Target: a GIY-YIG domain-containing protein from Motiliproteus.

Target sequence: MKTASSKQSSTSLWYLYIIETAKGRLYTGITTNVQRRFMEHSKGKGAKYFRLDSPKQVIYQCEFPDRSSATKEEIRIKSLSRGQKLLLVKNSDVNISNR

Starting nanobody, numbered sequentially: QVQLQESGGGLVAAGGSLRLSCAASGNTYFLNTMGWYRQAPGKERELVASITIFGGTEYADSVKGRFTISRDNAKNTVYLAMASLKPEDTAVYYCAAKEPPVRRGGILIYPKYVYWGQGTQVTVSS

This is the structural model for those sequences.
């Protein structure tokens, strides 16, 4: 999954994201723009994973300075069980007063 | 682009009840925690209640036991049931919503409420 020009740039932030699907499955991916990538998945221009199970909700994102570091976390998260992924997401979902 | 629309405010006698609704439209697939804030004249806006996409709730101490927040994901709507209302609850009530939290290098970047409704007036007469 190569994005943007042929350059590796430390100024291009990368995001790991988790999408909950209509059937309740959890999809992990990386991108430079999570909203754009979600729309690509929704329109059938993204991962084949969504062909029979449409994307429903972005439930998690994690920012990285480059693609390599995002890829390492993607590999790690894809090895987690569903329960471990949900715990990760819940631990990121904090209730904070507007500061 | 997310729009939040509150409804259900009004005038009610002390001890009475109201139910606020907040309907979200637009890119709701990118919403996470939603909440209610209120602002009385001359006071700072304060959190009243919030609810996560998994149903976890938090309340201001001043409303615990009297207010209940709930969420209908199918309608993209959050509710605030207010009971045992007091004159001190008089305020403009705002619906607010966050995007998913962002974590960088083990540091949680605290997400801010980025979407706000126009507000609905709740007035509790003594």

All structures and outcomes below were computed, and none was measured experimentally.

## Step 1: I53T+K98Q+P101K

In the binder, I53 (CDR2) lay against target I59, while in CDR3, K98 grazed target N95 and P101 rested on target S92. Predicted binding was weaker, and the starting design remained the baseline. The variant had no reliable pose, so contacts could not explain the loss.

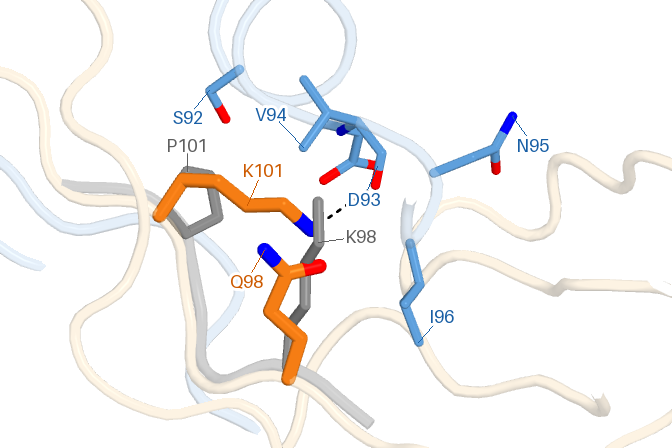
P101K and K98Q beside target residues 92–96, with old side chains gray, new ones orange and the target blue. In every panel, a dashed line is a polar contact in that particular model; a bond that most other predictions lack is treated as absent in the text.

## Step 2: Y29H+F30D

In CDR1, Y29 covered target F38 and M39 and hydrogen-bonded through its backbone to target Q57 and V58. F30 touched target V34, Q35, V58 and Q61. Predicted affinity was much lower, and both substitutions were dropped. No dependable pose emerged, but placing a carboxylate against the target's valines was plausibly costly.

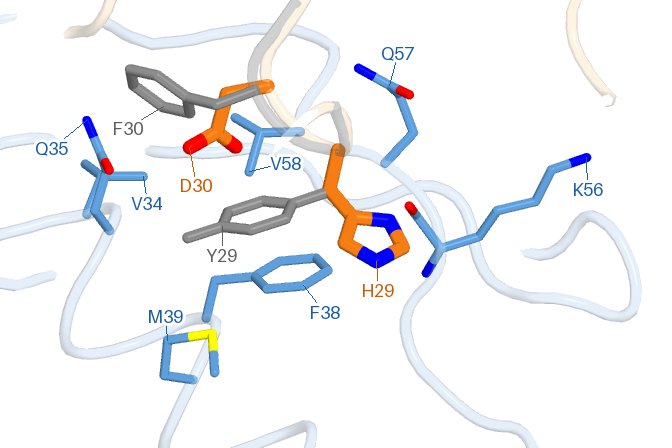
Y29H and F30D, overlaid on the baseline pose, near target V34, F38, M39 and V58.

## Step 3: F30M+P100A+R103I

F30 occupied the target's V34/V58 patch, and P100 made a backbone hydrogen bond to target Q61. R103, also in CDR3, touched target C62 and paired backbone to backbone with target Q61 and E63. Predicted binding was essentially unchanged, so the baseline stood. M30 retained the valine contacts, whereas A100 only brushed target V58 and Q61. I103 kept the backbone pairing and added target Y60, suggesting that arginine was dispensable there.

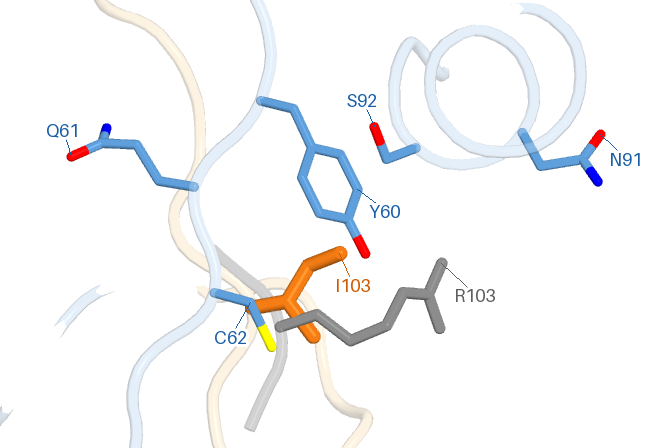
R103I near target Y60, Q61 and C62.

## Step 4: F30N+R103I

These substitutions replaced the ring against target V34 and V58 and the arginine beside target C62. The pair gave lower predicted affinity and was discarded. Its pose was uncertain. Since R103I had been tolerated in step 3, polar N30 was the likelier cause.

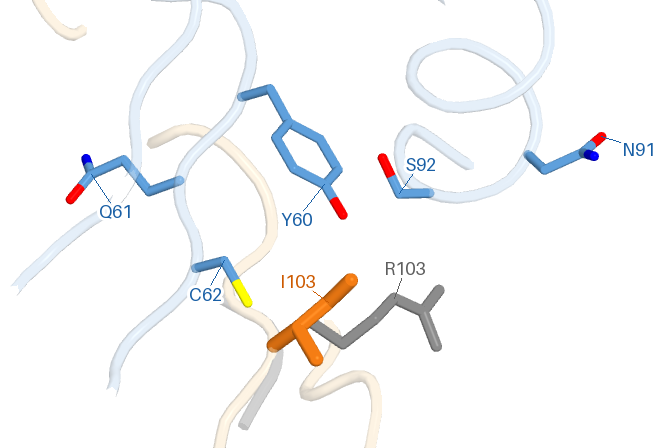
R103I with target Y60, C62 and S92.

## Step 5: F30R+P101E+R103Y

F30 had contacted the target's valines, P101 target S92, and R103 the target's Q61–E63 strand. Predicted binding again weakened, leaving the baseline in place. The complex could not be modelled with confidence, although a charge at binder position 30 may have suited the nonpolar patch poorly.

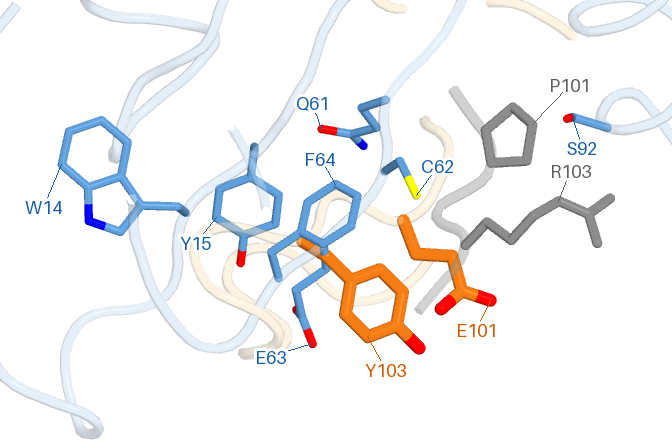
R103Y and P101E, overlaid on the baseline pose, near target Q61, C62, E63 and S92.

## Step 6: Y29L+F54Y

Y29 sat on target F38 and M39, and F54 (CDR2) on target V89 and K90. The variant had lower predicted affinity and was not retained. Without a trustworthy pose, neither the lost ring nor the added hydroxyl could be singled out.

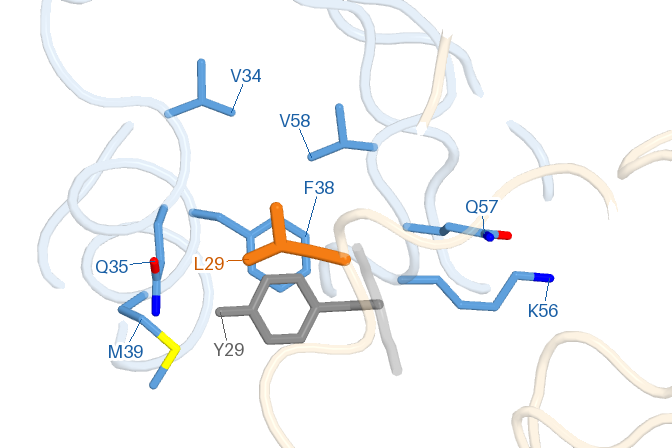
Y29L near target F38, M39 and V58.

## Step 7: P100L+Y110E

P100 supplied a backbone hydrogen bond to target Q61, and Y110 (CDR3) leaned on target I96. Predicted binding became much stronger, and this variant became the baseline. L100 kept the hydrogen bond and spread across target V58, I59, Y60 and Q61, while E110 only skimmed target I96. Binder I53, F54 and R103 gained contacts with target Q57, I59 and Y60, respectively. Leucine probably filled nonpolar space that proline had left open, though its effect was not separated from that of Y110E.

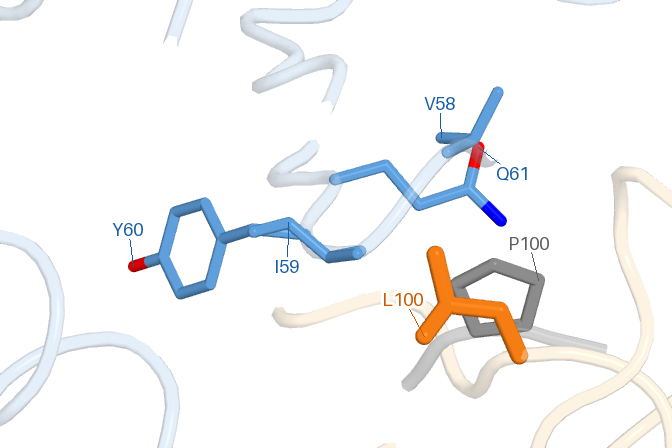
P100L beside target V58, I59, Y60 and Q61.

## Step 8: L100I+R104D

L100 lay along target V58–Q61, and R104 (CDR3) formed a salt bridge with target E63. Predicted affinity fell sharply, and neither change was kept. I100 preserved the backbone bond but no longer packed against target Q61. D104 put a negative charge next to target E63, and replacing attraction with repulsion was the most evident liability.

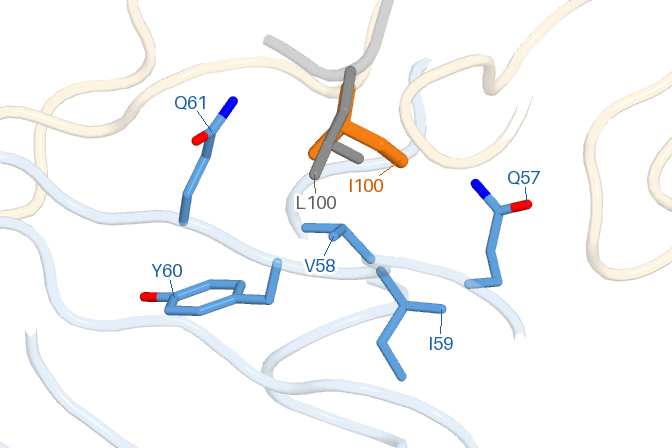
L100I along target Q57–Q61.

## Step 9: F30I+T33S+L108Q

F30 touched target V34, Q35 and V58, T33 (CDR1) brushed target N95, and L108 (CDR3) met target S92 and V94. There was no appreciable change in predicted binding, and the baseline was retained. I30 held only target V58, S33 had no persistent contact, and Q108 grazed leucine's former partners. These thinner contacts were apparently tolerable, perhaps because position 30 stayed nonpolar.

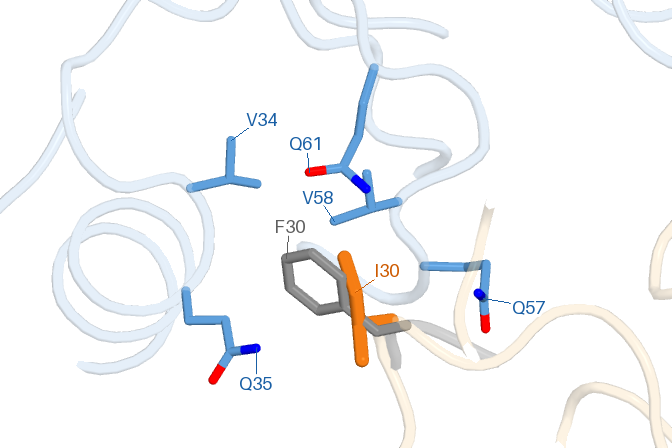
F30I near target V34, Q35 and V58.

## Step 10: L31R+R104G

The backbone of L31 (CDR1) hydrogen-bonded to target Q57, and R104 paired with target E63. Predicted binding was far weaker, so the pair was dropped. No credible pose was obtained. Glycine could not have formed the salt bridge, but L31R may also have contributed.

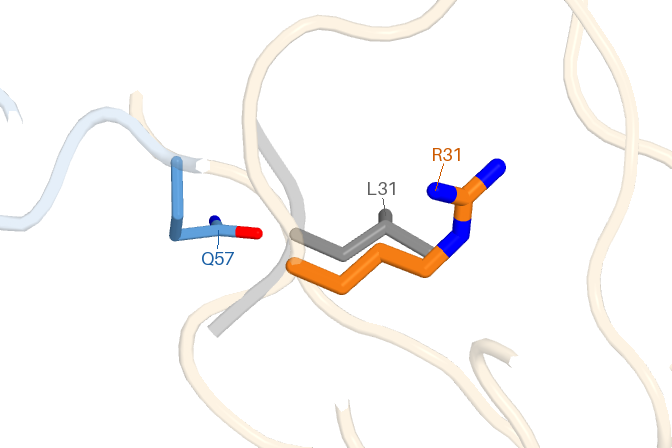
L31R, overlaid on the baseline pose, beside target Q57.

## Step 11: I53V+P101H

I53 contacted target Q57, while P101 lightly touched target Q61 and S92. Much lower predicted affinity left the baseline unchanged. V53 still reached target Q57, and H101 made only glancing contacts. Elsewhere, binder T33 and Y37 gained target I96, but S50 lost its hydrogen bond to target N95 and L108 lost target V94. These shifts did not clearly explain so large a loss; proline may have helped shape CDR3.

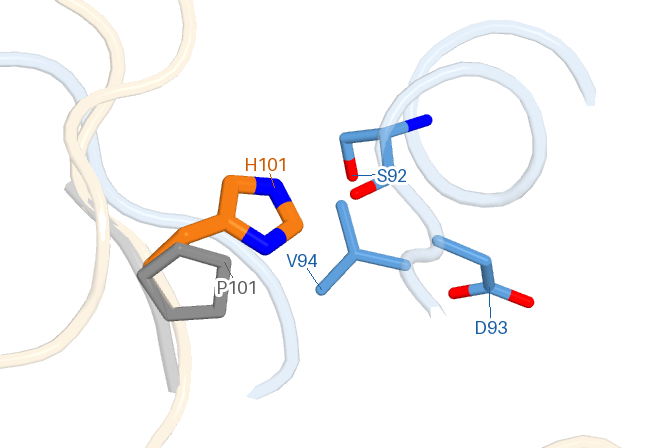
P101H near target S92, D93 and V94.

## Step 12: F54L+R104Y

F54 spanned target I59, V89 and D93, and R104 was salt-bridged to target E63. Predicted binding was weaker, and the variant was set aside. L54 touched target V89 and K90 but gave up I59 and D93. Y104 lay against target E63 without a complementary charge. Either the smaller side chain or the missing ion pair could have been responsible.

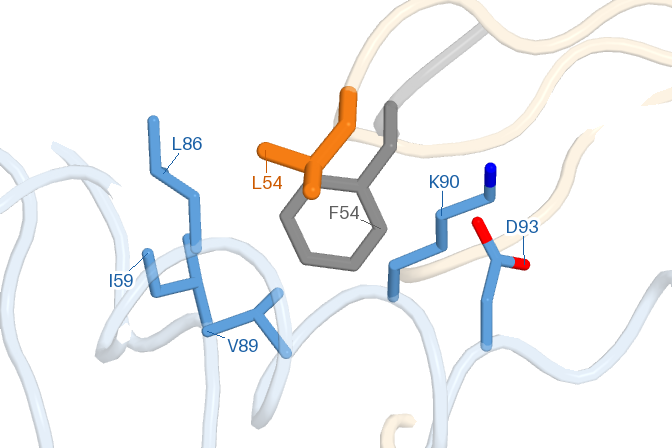
F54L among target I59, V89, K90 and D93.

## Step 13: T28H+L100F

T28 (CDR1) made marginal contact with target Q57, and L100 covered target V58–Q61. The substitutions lowered predicted affinity substantially and were not adopted. H28 remained peripheral. F100 still touched target V58–Y60 but lost both packing and the backbone bond at target Q61, suggesting that the ring fitted less well than leucine.

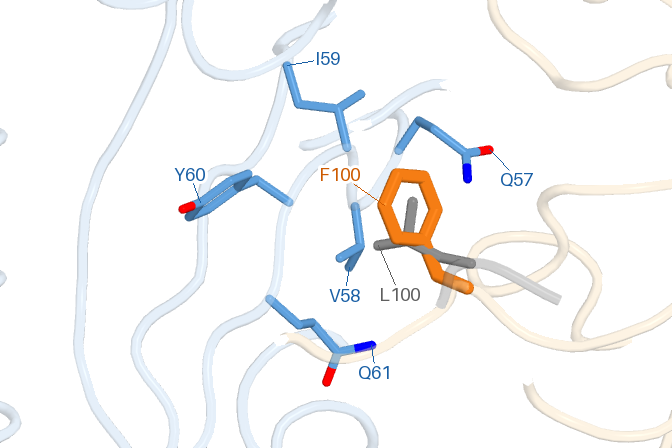
L100F along target Q57–Q61.

## Step 14: G56R+R103V

G56 (CDR2) had no lasting target contact. R103 touched target Y60 and C62, paired with the backbone of target Q61 and E63, and hydrogen-bonded to target S92. Predicted affinity was higher, and both substitutions entered the baseline. R56 formed a salt bridge with target D93, bonded to its backbone and contacted target N95. V103 kept the packing and strand pairing, as suits a β-branched residue. The new ion pair plausibly outweighed the hydrogen bonds lost to target S92 and, from binder S50, to target N95.

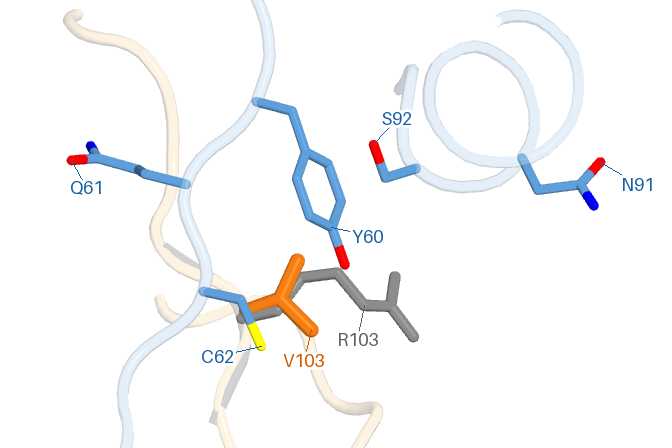
R103V near target Y60, Q61, C62 and S92.

## Step 15: Y29E+F30M+L108P

Y29 touched target Q35, F38 and M39, F30 occupied the target's V34/V58 patch, and L108 met target S92 and V94. Stronger predicted binding made this the new baseline. E29 gave up target M39 but hydrogen-bonded to Q35, keeping its F38 contact and its backbone bonds to Q57 and V58. M30 retained both target valines, and P108 kept leucine's partners, although L100 stopped packing against target Q61. The new hydrogen bond or a stiffer CDR3 may have helped, but no substitution was tested alone.

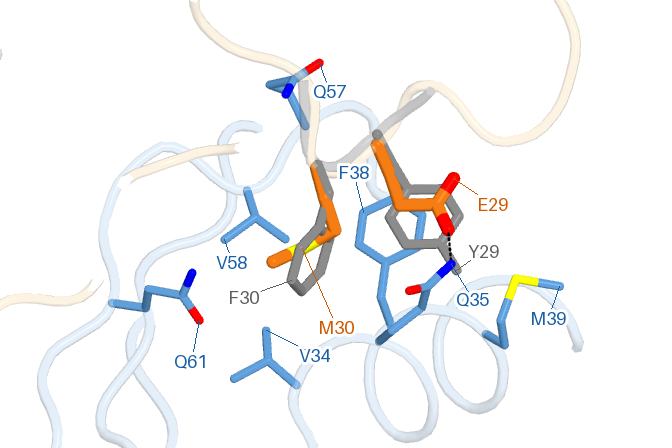
Y29E and F30M near target V34, Q35, F38 and V58.

## Step 16: F54L+L100F

F54 bridged target I59, V89 and D93, while L100 lay on target V58–Y60. Predicted binding weakened greatly, and the baseline stood. L54 retained only target V89, and F100 lost target Y60. The backbone bond to target Q61 survived this time, which pointed toward poorer side-chain fit at one or both positions.

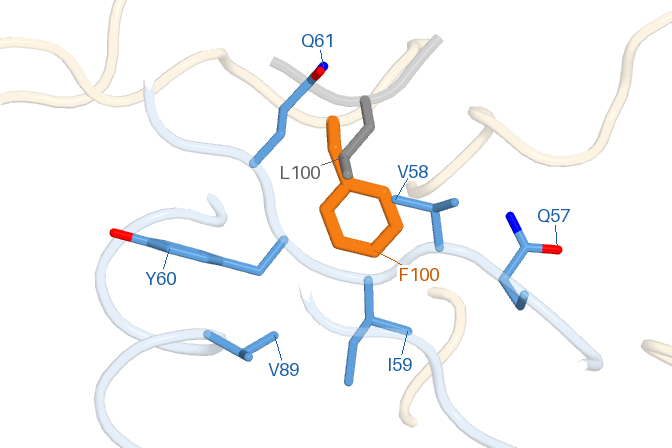
L100F near target V58, I59, Y60 and Q61.

## Step 17: M30N+T52H

M30 rested on target V34 and V58, and T52 (CDR2) touched and hydrogen-bonded to target D93. Predicted affinity was far lower, so neither change was carried forward. H52 reproduced the threonine's contacts, but N30 only brushed the valines. Binder F54, V102 and P108 lost target D93, Y15 and V94, respectively, while L100 regained target Q61. As in step 4, an amide probably suited the nonpolar patch poorly, though histidine's bulk may also have mattered.

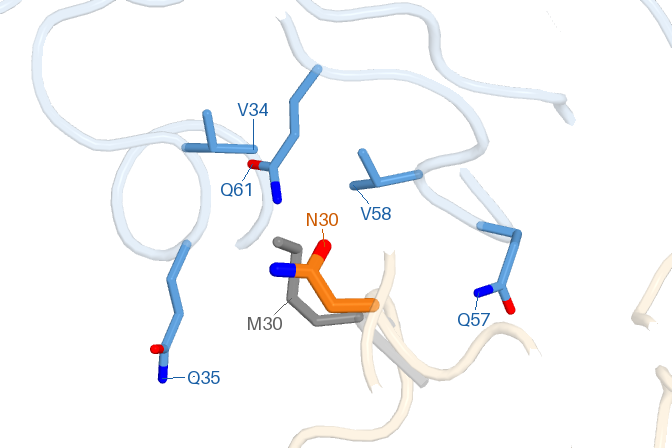
M30N near target V34, Q57, V58 and Q61.

## Step 18: L100W+P108Q

L100 lay on target V58–Y60 and bonded to Q61, and P108 touched target S92 and V94. The variant showed much weaker predicted binding and was discarded. It lacked a reliable pose. Because Q108 had been tolerated in step 9, the large indole was the likelier cause.

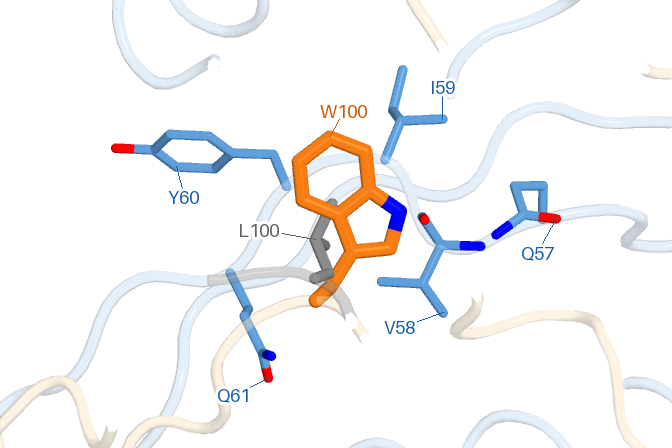
L100W, overlaid on the baseline pose, along target Q57–Q61.

## Final design

The best design came from step 15 and carried Y29E+F30M+G56R+P100L+R103V+L108P+Y110E. Its interface was modelled with confidence, and its predicted binding was much stronger than that of the starting nanobody.

Final sequence: QVQLQESGGGLVAAGGSLRLSCAASGNTEMLNTMGWYRQAPGKERELVASITIFGRTEYADSVKGRFTISRDNAKNTVYLAMASLKPEDTAVYYCAAKELPVVRGGIPIEPKYVYWGQGTQVTVSS

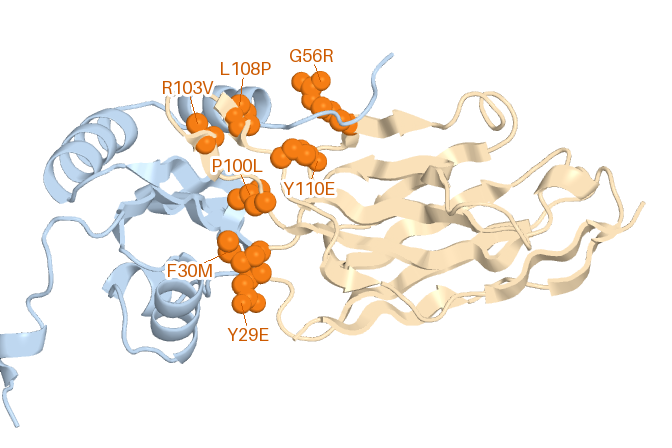
The final complex, with the target pale blue, the binder pale orange and substituted side chains as orange spheres.

The predictions favored a binder that engaged the target's Q57–E63 stretch through backbone hydrogen bonds from positions 29, 31, 100 and 103. Around this core, they favored leucine at 100 over target V58–Y60, a nonpolar residue such as methionine or phenylalanine at 30 against target V34 and V58, and phenylalanine at 54 across target I59 and V89. Valine sufficed at 103, and position 29 accepted a glutamate that bonded to target Q35. Arginines at 56 and 104 complemented target D93 and E63, while P108 and E110 lay against the target's S92–I96 segment.

The predictions disfavored variants with polar or charged residues at 30, aromatics or isoleucine at 100, an acidic or neutral residue at 104, or replacements for I53, F54 or P101. Because every step combined substitutions, these position-specific preferences remained inferences.